The target is an HPF/RaiA family ribosome-associated protein from Cytophagales, or possibly one domain of it. The site is a mainly helical surface with an adjoining C-terminal tail, and the binder is a 124-residue nanobody.

Target sequence: MKIEFHTEKDANGGKKSADSYIYKIESALEPFREVITHLDAHLSDEDPAHTGVNTKKCKLEIRLENRKPIAVTDQSDTYEKAIDNALIKLTASLNDFG

Starting nanobody: QVQLQESGGGLVQAGGSLRLSCTVSGRTSGFIILGWFRQAAGKGREFVAAMPWISGRTYHTDSVKGRFTISKDSAKNTMYLQMNSLKPEDTAVYYCAHLRYDPFSRDPFIPTNWGQGTQVTVSS

Predicted structure:
Amino acid sequence: MKIEFHTEKDANGGKKSADSYIYKIESALEPFREVITHLDAHLSDEDPAHTGVNTKKCKLEIRLENRKPIAVTDQSDTYEKAIDNALIKLTASLNDFG
Amino acid sequence: QVQLQESGGGLVQAGGSLRLSCTVSGRTSGFIILGWFRQAAGKGREFVAAMPWISGRTYHTDSVKGRFTISKDSAKNTMYLQMNSLKPEDTAVYYCAHLRYDPFSRDPFIPTNWGQGTQVTVSS
């Protein structure tokens, strides 16, 4: 499984935070690592409704051998929560039929 | 849905070995996770082992590590549980199960359907 991790310039507090997020993603997807060929992770800070609340967005997109790609998103008050919730959605999609 | 049929249970003395089989039929996509649970008399079902079908990675509960090995034969659509160094505490009905994965649960392998079970009895 090849992971490409993309953050907005203000999406994390530094290189150690990005390594921590990558580790979290790898650990959460470990049972599926051989069926996932590629994963793109995008972190961004978005506030389209100008609420100042839950502005941290995570988008995960995976490519699977001989199957349609799966993409999920979540938006929360922290990147850690957005990543966790996106991973829950992604594993739920992987658990379903496939 | 996946259909599951266990076999291979029986009576064995402590220290002995058994191999359980689970024949898998119906839809077996590459994302299926299969595993074994067991239920001792008067207790709930507990996790024993899991294996994502395509990858063949194995996960075992601590009390059976080094003694039990989950494996598969893809040509026969069959999953196995090799049980060595059996103890009376291993006495239970063993169930083959289709599992969902939740990485954030304390018990991350969650059964969705089961076979009918096979009795394993380990005598002193």
């Amino acid at each position: 499984m090849k992971i490409e991790f993309h953050t907005e310039k203000d999406a994390n507090g530094g290189k150690k935070s990005a390594d921590s997020y990558i580790y979290k993603i790898e650990s959460a997807l470990e049972p599926f690592r051989e069926v996932i060929t590629h994963l793109d992770a995008h972190l961004s800070d978005e506030d389209p409704a100008h609420t100042g609340v839950n502005t941290k967005k995570c988008k995960l997109e995976i490519r699977l051998e001989n199957r349609k790609p799966i993409a999920v998103t979540d938006q929360s008050d922290t990147y850690e929560k957005a990543i966790d919730n996106a991973l829950i959605k992604l594993t739920a999609s992987l658990n379903d039929f496939g | 849905q996946v259909q599951l049929q266990e076999s291979g249970g029986g009576l064995v003395q402590a220290g002995g070995s058994l191999r359980l089989s689970c024949t898998v039929s119906g839809r077996t996509s590459g994302f299926i996770i299969l595993g074994w649970f067991r239920q001792a008399a008067g207790k709930g079902r507990e996790f024993v082992a899991a294996m994502p079908w395509i990858s063949g990675r194995t996960y075992h509960t601590d009390s059976v590590k080094g003694r039990f090995t989950i494996s598969k034969d893809s040509a026969k659509n069959t999953m196995y549980l090799q049980m060595n160094s059996l103890k009376p505490e291993d006495t239970a009905v063993y169930y083959c199960a289709h599992l969902r994965y939740d990485p954030f649960s304390r018990d991350p392998f969650i059964p969705t359907n089961w076979g009918q079970g096979t009795q394993v009895t380990v005598s002193s």

Residues are numbered sequentially along each chain, not by an antibody convention. At the start, the binder's CDR1 lay near target Val35 and Phe97, CDR2 faced the stretch from Glu30 to Val35, and CDR3 reached Ala28 and the segment from Asp84 to Asn95. All structures and binding outcomes here were computed, and none was measured. Each variant was compared with its parent sequence, the best design up to that point.

## Variant 1: P52E

P52E made the modelled interaction far weaker. Binder Pro52, in CDR2, had rested against target Pro31, and with glutamate the complex could not be placed reliably. A negative charge may sit badly beside that nonpolar ring and the nearby target Glu30.

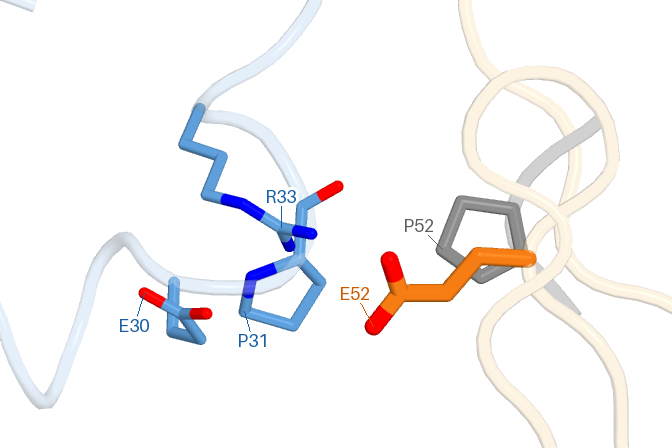
P52E near target Glu30, Pro31 and Arg33, with the old side chain gray, the new one orange and target residues blue. Throughout, dashed lines are the polar contacts of just the one model drawn; some don't hold up in repeat predictions, and the text doesn't count them.

## Variant 2: R57K

R57K left predicted binding about level and was not kept. In CDR2, arginine had formed salt bridges with target Glu30 and Glu34, close to the like-charged Arg33. Lysine held only Glu30, and binder Ser29 lost a hydrogen bond to the target's Phe97 backbone. The second salt bridge seemed dispensable.

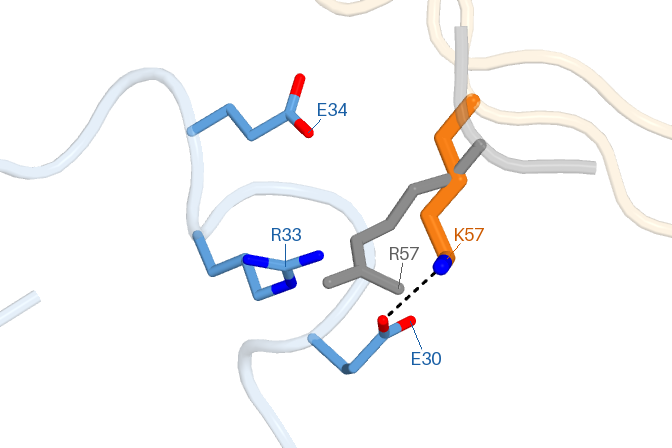
R57K beside target Glu30, Arg33 and Glu34.

## Variant 3: P52W

With P52W, the nanobody was much less likely to bind, by the model. No dependable arrangement replaced proline's contact with target Pro31, perhaps because the large indole needed more room than this spot offered.

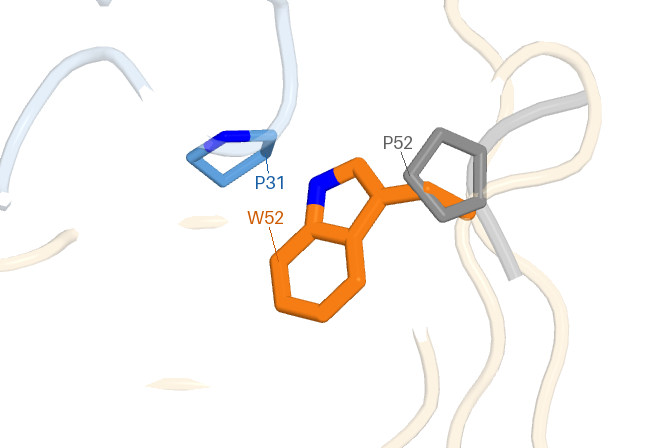
P52W next to target Pro31.

## Variant 4: R100Y

R100Y brought a predicted gain and entered the parent sequence. Both side chains at this CDR3 position lay against target Asn95, and a neutral ring may make a better surface for that amide than a flexible, charged chain. The contacts did not show why, especially as binder Ser29 lost its hydrogen bond and binder Arg57 its packing against target Arg33.

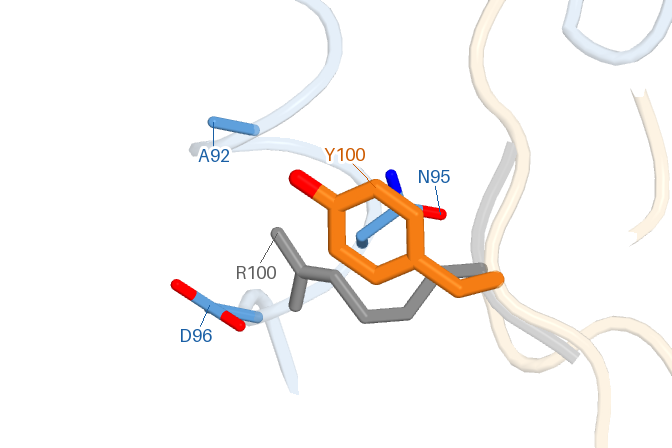
R100Y with target Ala92, Asn95 and Asp96.

## Variant 5: R57H

The modelled interaction held roughly steady with R57H, so arginine stayed. Histidine gave up both salt bridges to target Glu30 and Glu34 and hydrogen-bonded to target Arg33 instead. Relief from repulsion by that arginine may have offset the loss.

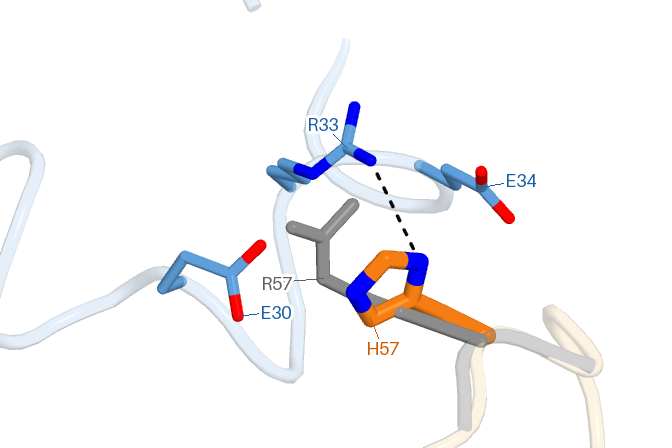
R57H among target Glu30, Arg33 and Glu34.

## Variant 6: P52Q+Y59F

P52Q+Y59F was expected to be a stronger binder, and both CDR2 changes were carried forward. Glutamine only brushed target Pro31, Phe32 and Val35, while phenylalanine preserved tyrosine's packing on target Glu30 and Pro31. Binder Arg57 gained contact with that proline and a hydrogen bond to the Glu30 backbone. The loop may have settled more closely, but neither change could be credited alone.

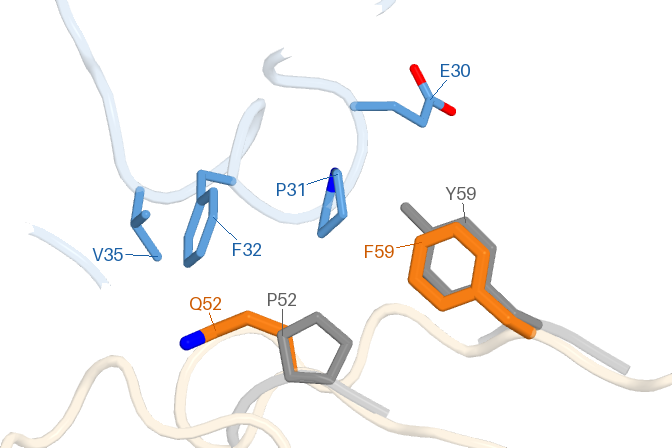
P52Q+Y59F facing target Glu30, Pro31, Phe32 and Val35.

## Variant 7: P103L

A large predicted loss followed P103L. Binder Pro103, in CDR3, had fitted against target Ala28 and Thr91, and leucine yielded no convincing complex. Its longer, branched side chain probably crowded the space between these helical residues.

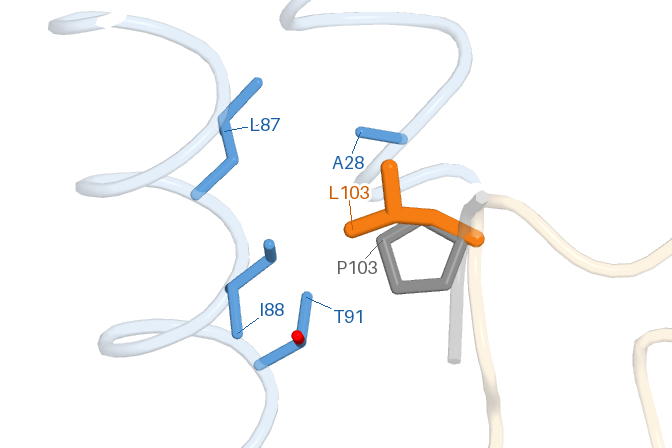
P103L near target Ala28, Leu87, Ile88 and Thr91.

## Variant 8: Y100V

Y100V weakened the modelled interaction. Valine still touched target Asn95, and binder Ile33 picked up target Pro31. However, binder Tyr101 lost its packing on target Ala28 and Thr91 and its hydrogen bond to the Ala28 backbone. The ring at 100 may have helped position its neighbor.

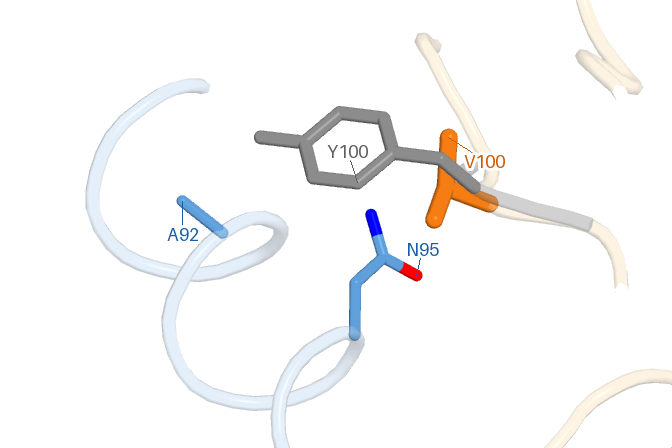
Y100V beside target Ala92 and Asn95.

## Variant 9: G30R

G30R was expected to help and joined the parent sequence. This CDR1 glycine had only grazed target Arg67, whereas arginine lay along target Val35 and hydrogen-bonded to its backbone. Binder Gln52 also closed on Val35, though binder Phe31 left target Leu64. The long side chain plausibly reached surface that glycine could not.

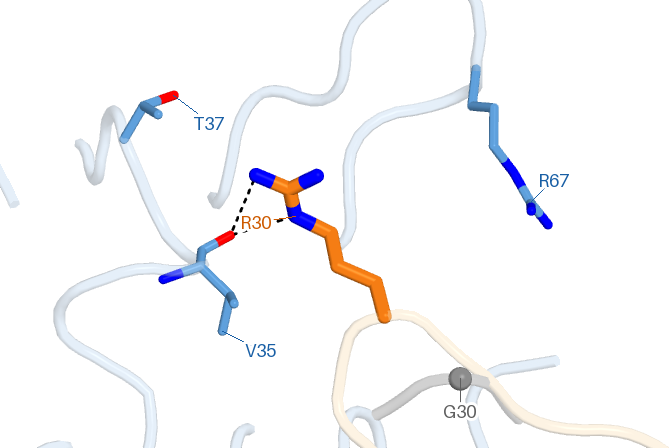
G30R with target Val35, Thr37 and Arg67.

## Variant 10: F31L

The modelled interaction grew stronger with F31L, which was retained. In CDR1, phenylalanine had contacted target Phe32, Val35, Leu94 and Phe97. Leucine lay against target Val35, Arg67 and Phe97, and formed main-chain hydrogen bonds with Asp96 and Phe97.

The surrounding contacts shifted too. Binder Arg27 gained a salt bridge to target Asp96, binder Arg30 moved from target Val35 to the Asp96 backbone, and the binder's Ser29 backbone bonded to target Arg67. A smaller hydrophobic side chain may have let the loop pair with the target's tail.

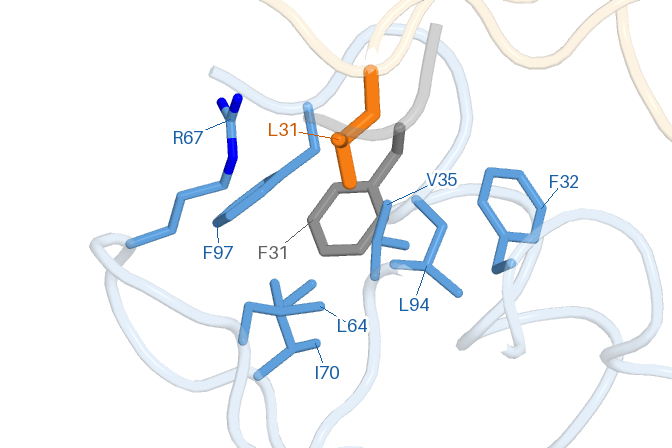
F31L among target Phe32, Val35, Leu64, Arg67, Leu94 and Phe97.

## Variant 11: P103A

P103A made little difference to predicted binding and was not adopted. Alanine kept the contact with target Ala28 but lost Thr91. Small size apparently mattered more here than proline's rigid ring.

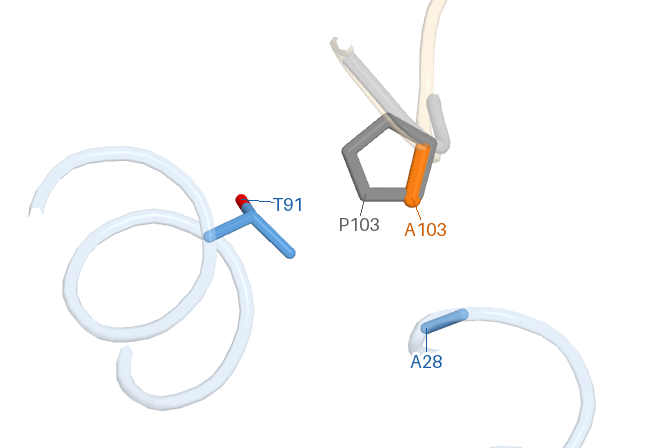
P103A next to target Ala28 and Thr91.

## Variant 12: P103D

P103D was expected to hurt badly. Where proline had met target Ala28 and Thr91, aspartate left the binding arrangement unresolved. Burying a carboxylate against those methyl groups would probably be costly.

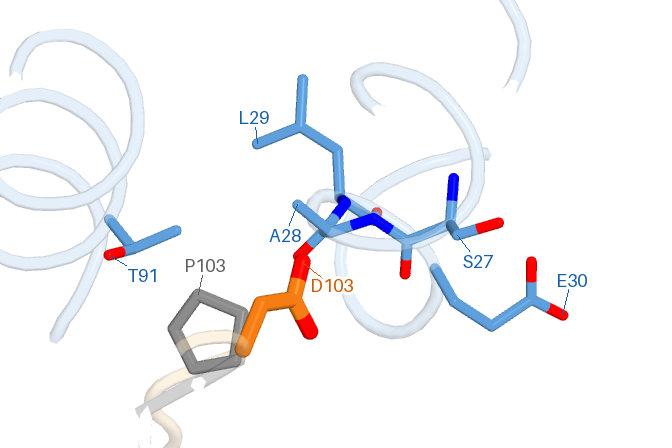
P103D laid onto the parent's pose, near target Ser27, Ala28, Glu30 and Thr91.

## Variant 13: Q52Y

Q52Y was expected to be a much weaker binder. Tyrosine pressed on target Pro31, which glutamine had only skimmed, but binder Arg27 and Leu31 lost their bonds to target Asp96, and Leu31 left target Arg67. As with tryptophan, bulk seemed unwelcome, here perhaps displacing CDR1.

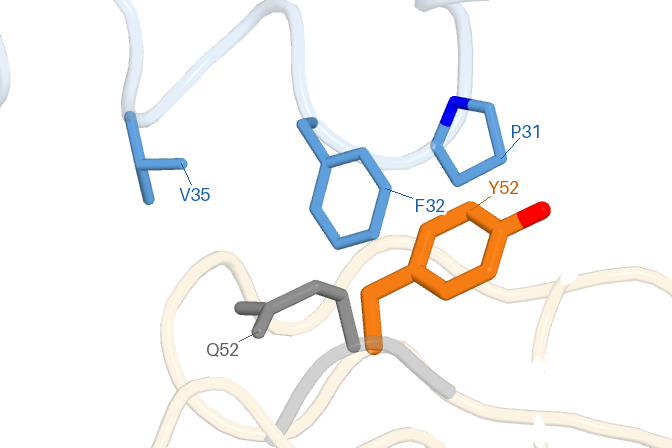
Q52Y facing target Pro31, Phe32 and Val35.

## Variant 14: Y100S+Y101P

Y100S+Y101P produced a steep predicted loss, with no trustworthy model of the complex. Binder Tyr100 had covered target Asn95. Binder Tyr101 had nestled among target Ala28, Pro31, Phe32 and Thr91, hydrogen-bonding to the Ala28 backbone and, through its own backbone, to Asn95. Both rings went at once, and proline also lacks a backbone NH, so the causes could not be separated.

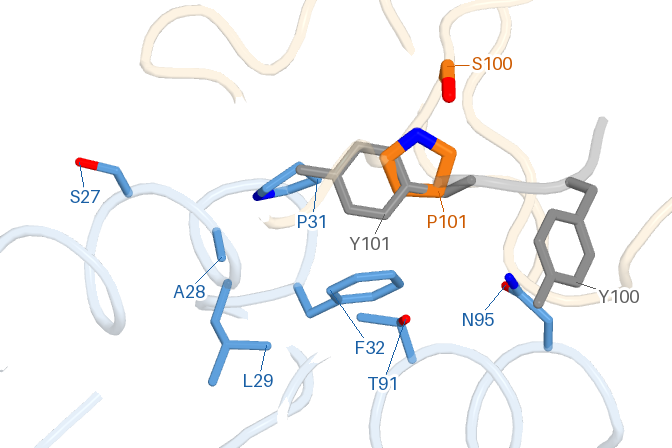
Y100S+Y101P near target Ala28, Pro31, Phe32, Thr91 and Asn95.

## Variant 15: Y100P+Y101V

By the model, Y100P+Y101V was also far less likely to bind. No reliable complex emerged. Valine is hydrophobic but probably too short to span the target surface from Ala28 to Thr91 as tyrosine had, and proline at 100 may have distorted CDR3.

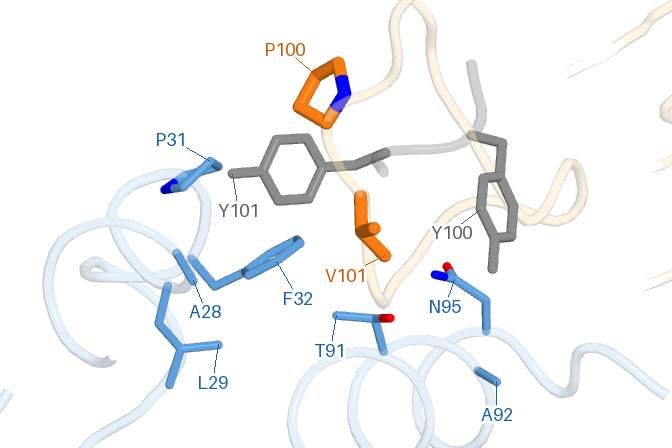
Y100P+Y101V with target Ala28, Pro31, Phe32, Thr91 and Asn95.

## Variant 16: Y101N

Y101N alone sharply weakened the modelled interaction, leaving the nanobody's placement uncertain even with its Tyr100 intact. Asparagine can hydrogen-bond but offers little surface to target Pro31 and Phe32, suggesting that the aromatic ring at 101 was an anchor.

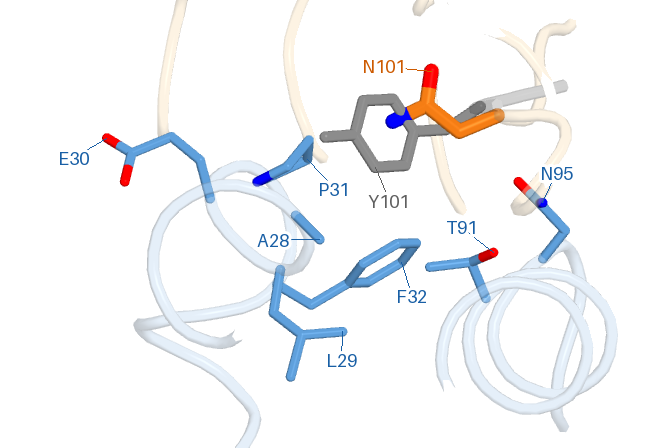
Y101N laid onto the parent's pose, among target Ala28, Pro31, Phe32, Thr91 and Asn95.

## Variant 17: R27K+R57D

R27K+R57D led to a large predicted loss. In CDR1, lysine did not sustain arginine's salt bridge to target Asp96, and binder Arg30 lost its hydrogen bond there. Aspartate at 57 paired with target Arg33 but gave up both glutamate salt bridges and sat near the like-charged Glu34. Either change could have been responsible.

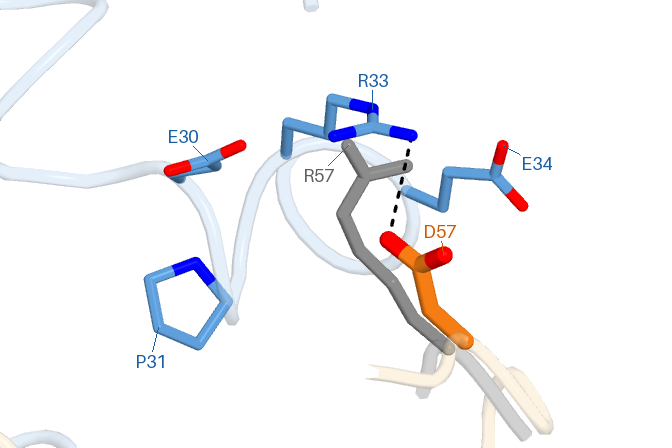
The R57D change beside target Glu30, Pro31, Arg33 and Glu34.

## Variant 18: S55Y

S55Y was expected to hurt. This CDR2 serine had scarcely reached target Glu34 and Val35, whereas tyrosine packed against both and hydrogen-bonded to target Glu65. Meanwhile, binder Arg27 and Arg30 lost their bonds to target Asp96, and binder Ser29 its bond to target Arg67. The local additions apparently did not repay the cost to CDR1.

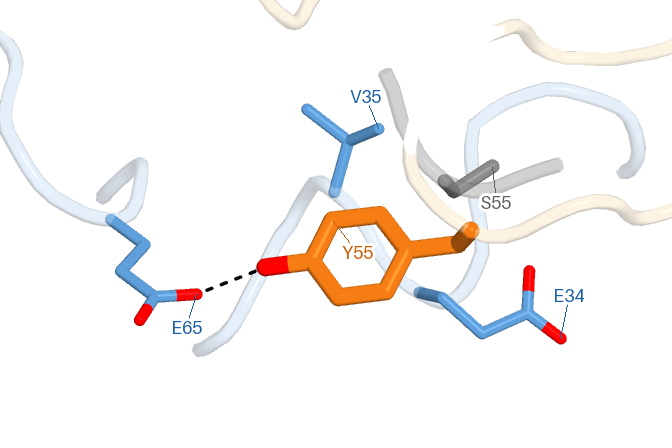
S55Y with target Glu34, Val35 and Glu65.

## Variant 19: L99V

With L99V, the modelled interaction became much weaker. Both side chains at this CDR3 position made only marginal contact with target Asn95, yet binder Arg27 and Arg30 let go of target Asp96. The effect was probably indirect, with leucine supporting the shape of the loops.

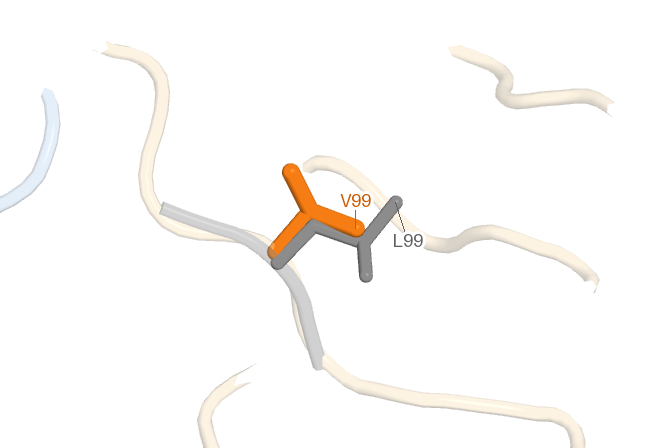
L99V, with no target residue close enough to be drawn.

## What the target wants

The best design was variant 10, carrying G30R+F31L+P52Q+Y59F+R100Y, and it was expected to be a far stronger binder than the starting nanobody.

Final sequence: QVQLQESGGGLVQAGGSLRLSCTVSGRTSRLIILGWFRQAAGKGREFVAAMQWISGRTFHTDSVKGRFTISKDSAKNTMYLQMNSLKPEDTAVYYCAHLYYDPFSRDPFIPTNWGQGTQVTVSS

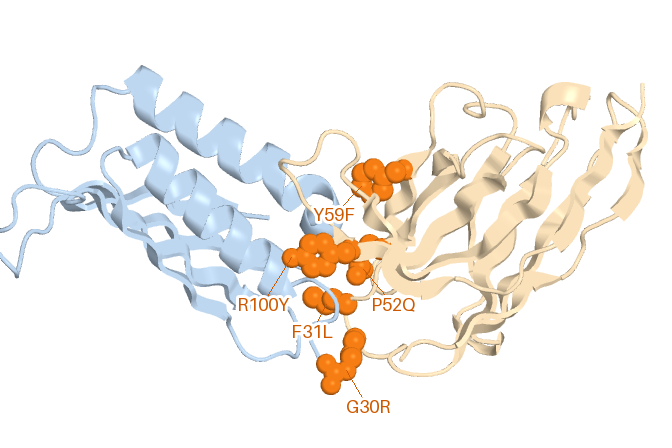
The final complex, with the target pale blue, the binder pale orange and side chains that differ from the start as orange spheres.

In CDR3, the predictions favored tyrosine at 101 against target Ala28, Pro31, Phe32 and Thr91, tyrosine at 100 over target Asn95, leucine at 99, and a small, uncharged residue at 103. Binder Phe104 covered target Asp84, Leu87 and Ile88 but was never varied.

In CDR1, they favored leucine at 31 and arginine at 30, which joined binder Arg27 in holding the target's tail around Asp96. Losing bonds to that aspartate repeatedly accompanied weaker predicted binding. In CDR2, glutamine at 52 and phenylalanine at 59 were favored as a pair, while 57 accepted arginine, lysine or histidine.

The predictions argued against aromatic or acidic residues at 52, leucine or aspartate at 103, removing the rings at 100 or 101, and adding bulk at 55 at the expense of CDR1's hold on the tail.